# Designing a minibinder for a MarR-family regulator

The target is a MarR-family DNA-binding transcriptional regulator from Actinomycetes.

Target sequence: MASAETPGFELPLLLFAGFRSLIDQLHAELAEQGHPDVRPAYGFAMQAIGPDGATASELGRRLGISKQAAGKTADRLEKLGYVERADDPDDARRKLLRLTDRGVDALTRSAAIFDDLRAQWAESLGADRLRDLESGLRAMVPGNSFRLDVPGWFGTSP

Starting binder: SSYPEQILRRAKVFFQKQAEELEEVMKIDEVEFLMYKSQLVPLLTMLVAIAKENGYKEFEKDFSEILNKVLSMN

Structure prediction before any mutation:
Amino acid sequence: MASAETPGFELPLLLFAGFRSLIDQLHAELAEQGHPDVRPAYGFAMQAIGPDGATASELGRRLGISKQAAGKTADRLEKLGYVERADDPDDARRKLLRLTDRGVDALTRSAAIFDDLRAQWAESLGADRLRDLESGLRAMVPGNSFRLDVPGWFGTSP
Amino acid sequence: SSYPEQILRRAKVFFQKQAEELEEVMKIDEVEFLMYKSQLVPLLTMLVAIAKENGYKEFEKDFSEILNKVLSMN
């Protein structure tokens, strides 16, 4: 009777498993849409580079990782055609990381795929139940929980 | 088995699979590997502590082995 309640430690496990399920399905679908080499770390990095670009140092700070690790991610993204290095228009001796058209396409498709996954959850759970779940999560997380510079959220250390 | 034991049993299967997937990622991409590892370590550490504090000795051993395998990957 008293043991019918879900133990508190299951909550973070369910949230992590749900997160992993969404991420795994995203990348499987991205692969079908012409992006088979995009990994979760690359999506986070491309989003942190953003429309205005970033130096490797700025990317490292935004992701909460060392400049060296950020540079390795940038090198991989450049090799795959998602990112380019260009001269900074404000300082010709600086190099900026910028998204290519392929990088923008990957991020655009990712957003659409998450909308589709949400629609699948709404179909399975019911739209009201999904909205209640989302509202509950929103109420329990800090107001700036989506900041890219939150170190633990990306799960890497400098 | 009790409800907490059922949860721990499901968690064991899940994290064994996560550790296997992490090992494959280690061969593919260093940054994704580090991010994924950093997600698993806190949860495995929590599971070891819960098992230890509640006297689930077999689960404590199981999660410790998974955690140690994950920590040993580079």

All structures and outcomes here are computed predictions, not measurements.

## Design 1

What is the likely effect of Q39M/I50V on the starting binder, the current lead?

Result: Likely no real change, so neither substitution is kept. In the binder's second helix, M39 adds target F19 to the F16 contact that glutamine makes, and the smaller V50 still reaches target F9. Both sites appear to tolerate these nonpolar side chains.

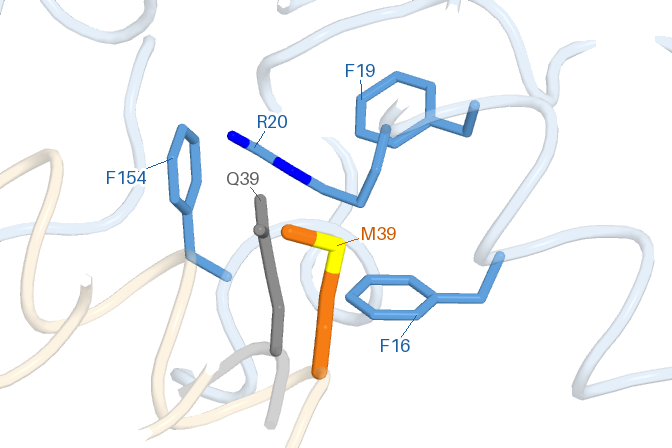
Q39M beside target F16, F19, R20 and F154, with the old side chain gray, the new one orange and target residues blue. Only one of the repeated predictions is pictured each time, with dashes for its possible hydrogen bonds; some don't hold up in repeat predictions, and the text doesn't count them.

## Design 2

Which label fits L8S/F14W: beneficial, detrimental or neutral?

Result: Predicted to be strongly detrimental. In the first helix, serine gives up most of leucine's packing against target F9. W14 adds target R20 to its F16 and A17 contacts, but binder F15 loses target F16. Lost nonpolar packing may outweigh the larger ring's reach.

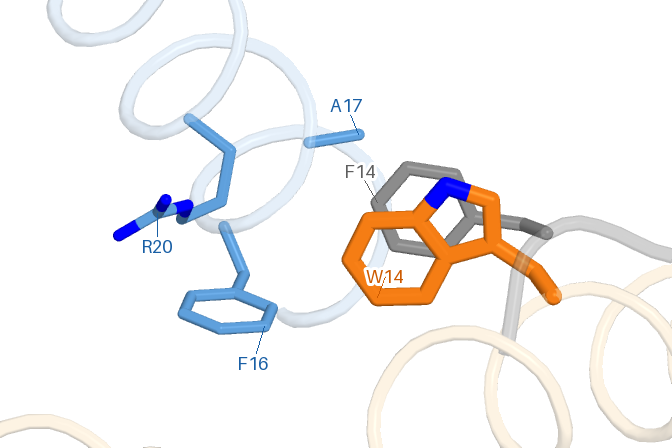
F14W with target F16, A17 and R20.

## Design 3

Is E32G/I50L a help, a hindrance or neither for binding?

Result: A predicted hindrance. Binder E32, early in the second helix, lies against target R39, P40 and A41 and forms a salt bridge with R39. Glycine loses nearly all of this and tends to destabilize helices. L50 keeps target F9, making E32G the likelier cause.

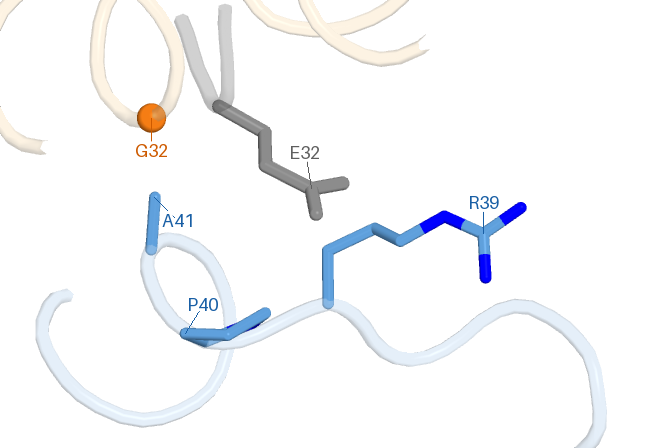
E32G with target R39, P40 and A41.

## Design 4

Is Y3K/A11Y enhancing, neutral or detrimental for affinity?

Result: Neutral, by prediction. Near the binder's N-terminus, Y3 rests on target T6 and P7, whereas lysine only grazes P7. Y11 gains packing on target L13, while binder L8 loses target F9. The changes may offset one another.

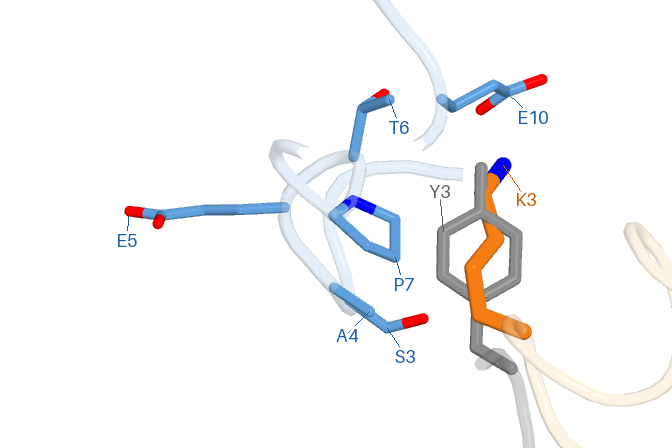
Y3K with target residues S3 through P7 and E10.

## Design 5

Does Y3H/I7M/Y36H/L43F bring a gain, a loss or no change in binding?

Result: A predicted loss. H3 adds a hydrogen bond to target E10, H36 retains target R20, and F43 extends from target F16 to P12 and L13. However, M7 loses target P7, and binder L8 and M46 lose target F9 and P12, respectively. The bulkier F43 may disturb neighboring packing, though no substitution is isolated.

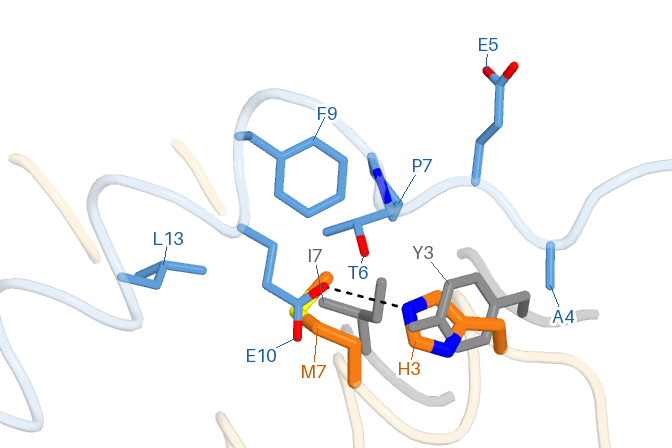
Y3H and I7M with target residues including T6, P7, F9 and E10.

## Design 6

What is the likely effect of E32K/L34Y/L40I/I50F?

Result: Likely a large loss in binding, with no reliable bound arrangement. Lysine puts a positive charge where glutamate pairs with target R39, so repulsion is plausible. Changes to binder L40 and I50, which contact target F16 and F9, could contribute. Binder L34 has no steady contact to lose.

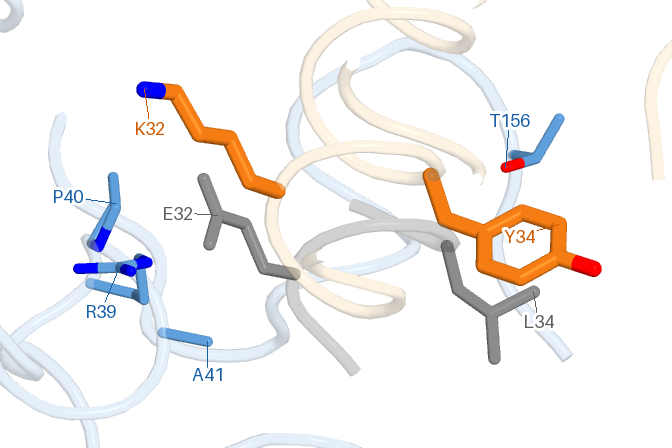
E32K and L34Y with target R39, P40, A41 and T156.

## Design 7

Would you call V31L/E32L beneficial, detrimental or neutral?

Result: Detrimental in the prediction. L31 reaches target I65 as well as A41. L32 preserves packing on target R39, P40 and A41 but cannot form the salt bridge, suggesting that nonpolar contact is no replacement for the charge pair.

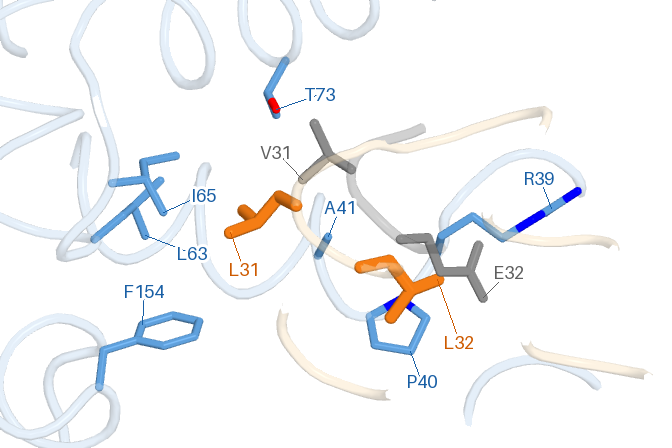
V31L and E32L with target residues including R39, P40, A41 and I65.

## Design 8

What is your verdict on Y36F/L47A: help, hindrance or neither?

Result: An expected hindrance. F36 keeps target R20 and adds F16, but A47 is too short to hold leucine's contact with target L13. Binder M46 also loses that leucine, and binder F15 and L40 lose target F16. Thinner coverage of this hydrophobic patch probably costs the design.

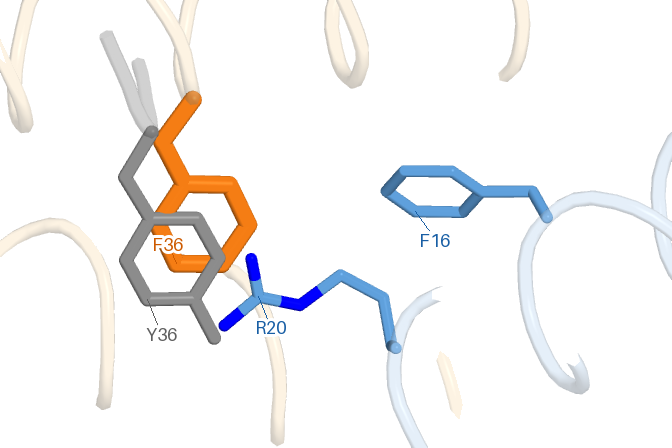
Y36F with target F16 and R20.

## Design 9

How would you classify Y3Q/L8K/F15Y/S38L: enhancing, neutral or detrimental?

Result: Predicted to be severely detrimental, with the binder's placement uncertain. In the current lead, Y3, L8 and F15 cover target T6, P7, F9, L13 and F16, while S38 has no steady partner. Adding charge and polarity against this largely nonpolar surface is a possible cause.

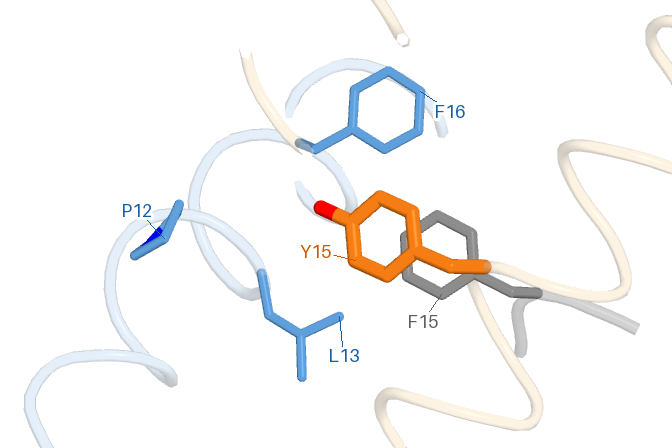
F15Y with target P12, L13 and F16.

## Design 10

Is P4V/E20K/Y36F/E65K a gain, a loss or neutral for binding?

Result: Computed to be neutral, so none is kept. V4 packs more fully than proline on target P7 and F9. Binder positions 20 and 65 make no steady target contact with either charge. F36 retains target R20, suggesting that the tyrosine hydroxyl is dispensable and pointing toward L47A as the problem in design 8.

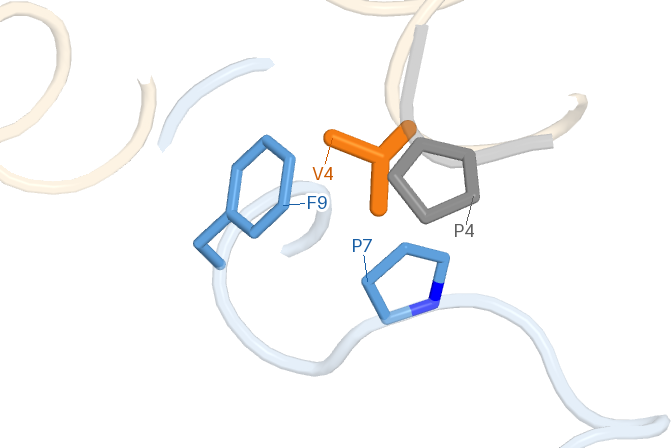
P4V with target P7 and F9.

## Design 11

What is L8W/E32Y/L43M/M46I likely to do?

Result: Likely a large loss in binding, and no dependable complex emerges. Y32 removes the charge that pairs with target R39. The other substitutions reshape side chains covering target F9, P12, L13 and F16, so the blame cannot be divided.

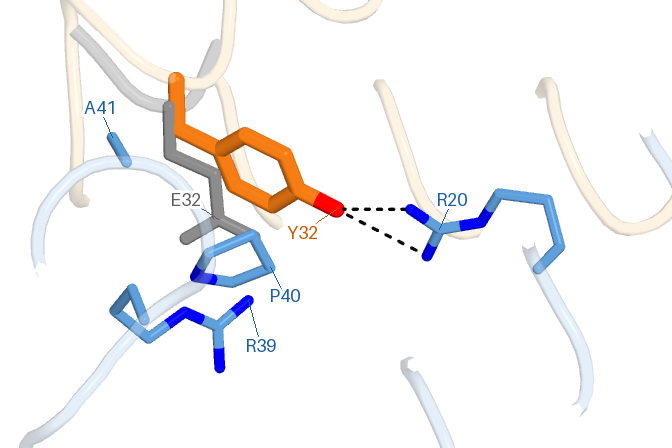
E32Y with target R20, R39, P40 and A41.

## Design 12

Choose a label for I7A/E32W: beneficial, detrimental or neutral?

Result: Strongly detrimental by prediction, leaving the binding mode unresolved. Alanine trims a side chain that spans target P7, F9 and E10, while tryptophan replaces the acidic partner of target R39 with a bulky ring. Two separate anchors may be weakened at once.

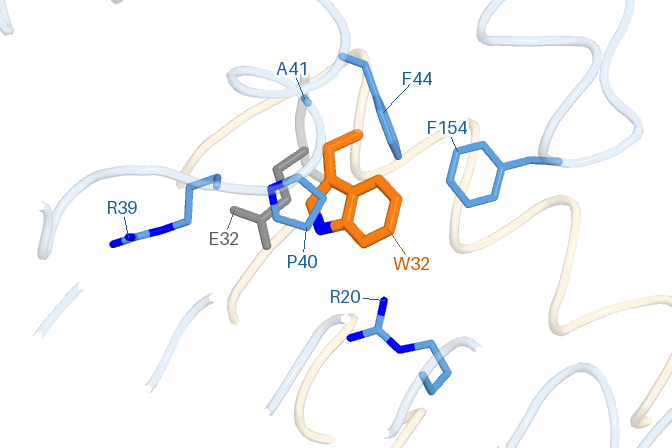
E32W with target residues including R39, P40, A41 and F44.

## Design 13

Does A11D/F14M help binding, hinder it or do neither?

Result: A major predicted hindrance, with no convincing placement of the binder. Aspartate introduces charge where alanine sits beside hydrophobic target L13, and methionine replaces the ring lying on target F16 and A17. Either burying a charge or losing aromatic packing could be costly.

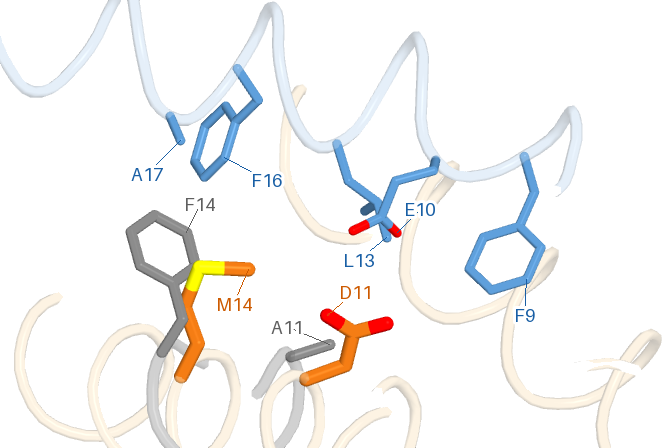
A11D and F14M with target F9, E10, L13, F16 and A17.

## Design 14

Classify the effect of Q18E/Y36W on affinity: enhancing, neutral or detrimental?

Result: Predicted to be enhancing, and this design becomes the current lead. Binder Q18, in the first helix, only brushes target F16 and R20, whereas E18 packs against R20 and forms a salt bridge with it. Binder E21 pairs with that arginine too.

From the second helix, tryptophan extends tyrosine's contact with target R20 to F16, F19 and P40. Binder F15 loses target F16 and binder V31 loses target A41, but charge pairing and broader ring packing plausibly outweigh this. Neither substitution can be credited alone.

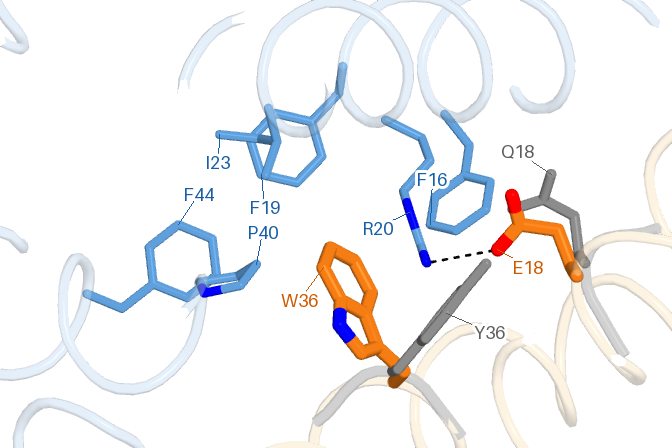
Q18E and Y36W with target F16, F19, R20, I23, P40 and F44.

## Design 15

Label Y3R/P4N/Q39M/I50V as a gain, a loss or neutral for binding.

Result: A predicted gain, and all four substitutions carry forward into the new lead. R3 trades tyrosine's packing on target E5 and P7 for a salt bridge with target E10. N4 makes only light contact with target P7, where proline packs, and with F9. M39 again adds target F19, and V50 keeps target F9.

Since Q39M/I50V is neutral in design 1, the N-terminal changes may be responsible, although M39 could behave differently beside the new W36.

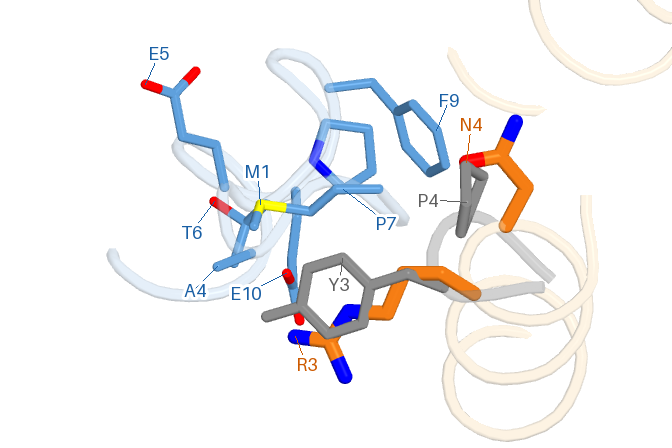
Y3R and P4N with target residues including E5, P7, F9 and E10.

## Design 16

What effect is N4P/M26R/W36L/M39Q likely to have?

Result: Likely a loss in binding. Leucine retains little of tryptophan's contact with target F16, F19, R20 and I23, and Q39 also loses target F19. P4 regains packing on target P7 and F9, while position 26 still has no steady partner. Uncovering the target's aromatic patch is the likeliest explanation.

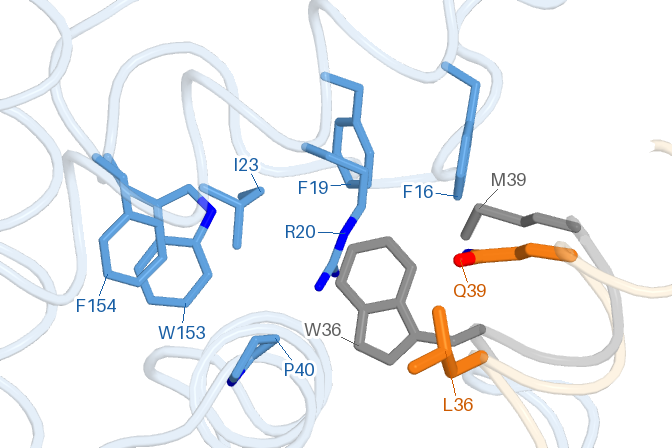
W36L and M39Q with target residues including F16, F19, R20 and I23.

## Design 17

Is R3M/E30D/E32D/L43Q beneficial, detrimental or neutral?

Result: Expected to be detrimental. M3 exchanges the salt bridge to target E10 for packing on T6 and P7. Q43 loses target P12 and sets a polar amide against L13 and F16. Either change could matter, as could the shorter reach of D30 and D32, although they keep their salt bridges to target K72 and R39.

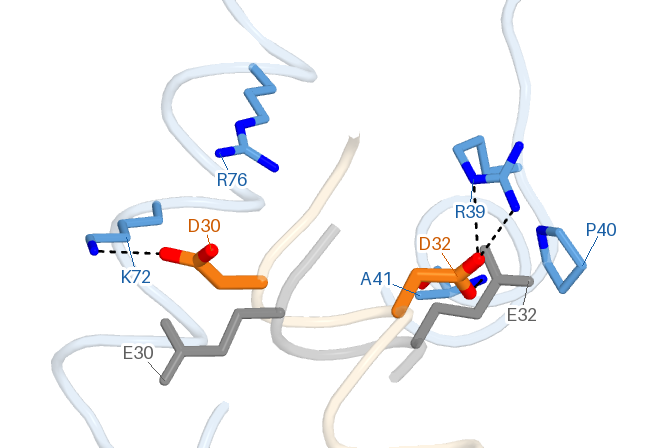
E30D and E32D with target R39, P40, A41, K72 and R76.

## Design 18

For binding, is I7Y/F14V/E18P/M39L a help, a hindrance or neither?

Result: A large predicted hindrance. Y7 and V14 keep the same target partners, but L39 loses target F19 and binder R3 loses its salt bridge to target E10. P18 cannot form a salt bridge with target R20, and proline may also distort the first helix.

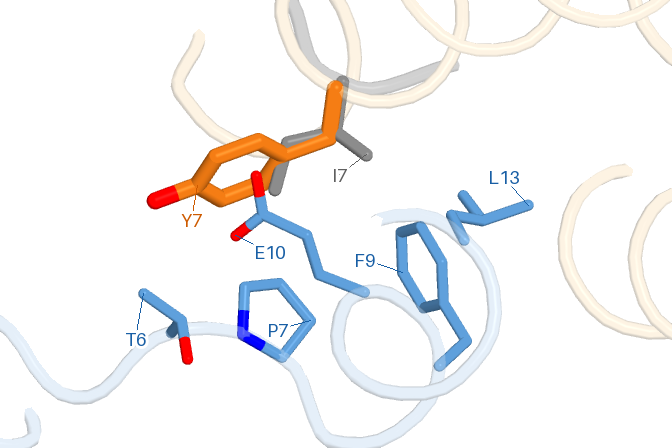
I7Y with target T6, P7, F9, E10 and L13.

## Design 19

Would E18D/E30D be enhancing, neutral or detrimental for affinity?

Result: Detrimental, as modelled. The aspartates preserve the salt bridges to target R20 and K72, but D18 loses glutamate's packing on target F16 and R20. Side-chain length may matter alongside charge, and aspartate also favors helices less than glutamate does.

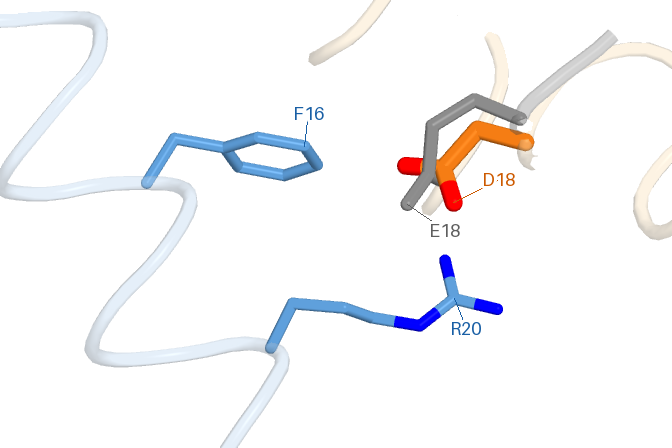
E18D with target F16 and R20.

## The final design and what the target wants

Design 15 is the best overall. It carries Y3R/P4N/Q18E/Y36W/Q39M/I50V and is predicted to bind far better than the starting binder, with a confidently modelled interface.

Final binder: SSRNEQILRRAKVFFQKEAEELEEVMKIDEVEFLMWKSMLVPLLTMLVAVAKENGYKEFEKDFSEILNKVLSMN

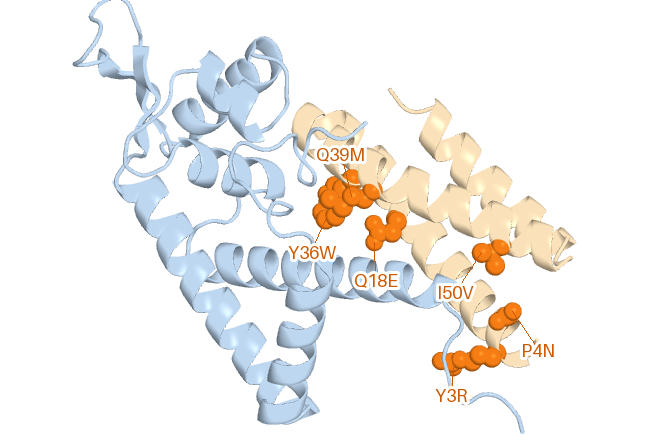
The whole final complex, with the target pale blue, the binder pale orange and side chains that differ from the start as orange spheres.

The predictions favor nonpolar coverage of target F9, P12, L13, F16 and F19. Binder I7, L8, F14 and F15 supply it from the first helix, and M39, L40, L43, M46, L47 and V50 from the second. At position 36 they favor tryptophan, whose broad ring spans target F16, F19, R20 and I23.

Around this core, they favor complementary charges: binder R3 for target E10, and binder glutamates at 18 and 21 for target R20, at 30 for K72 and at 32 for R39. Every design that replaces E32 fares worse, though each carries other substitutions too.

The predictions argue against shortening the glutamates at 18, 30 and 32, placing proline within the first helix, and putting small or polar side chains at the main hydrophobic contacts. Extra contacts alone are no guarantee of a predicted gain, and because the substitutions come in groups, each positional preference remains an inference.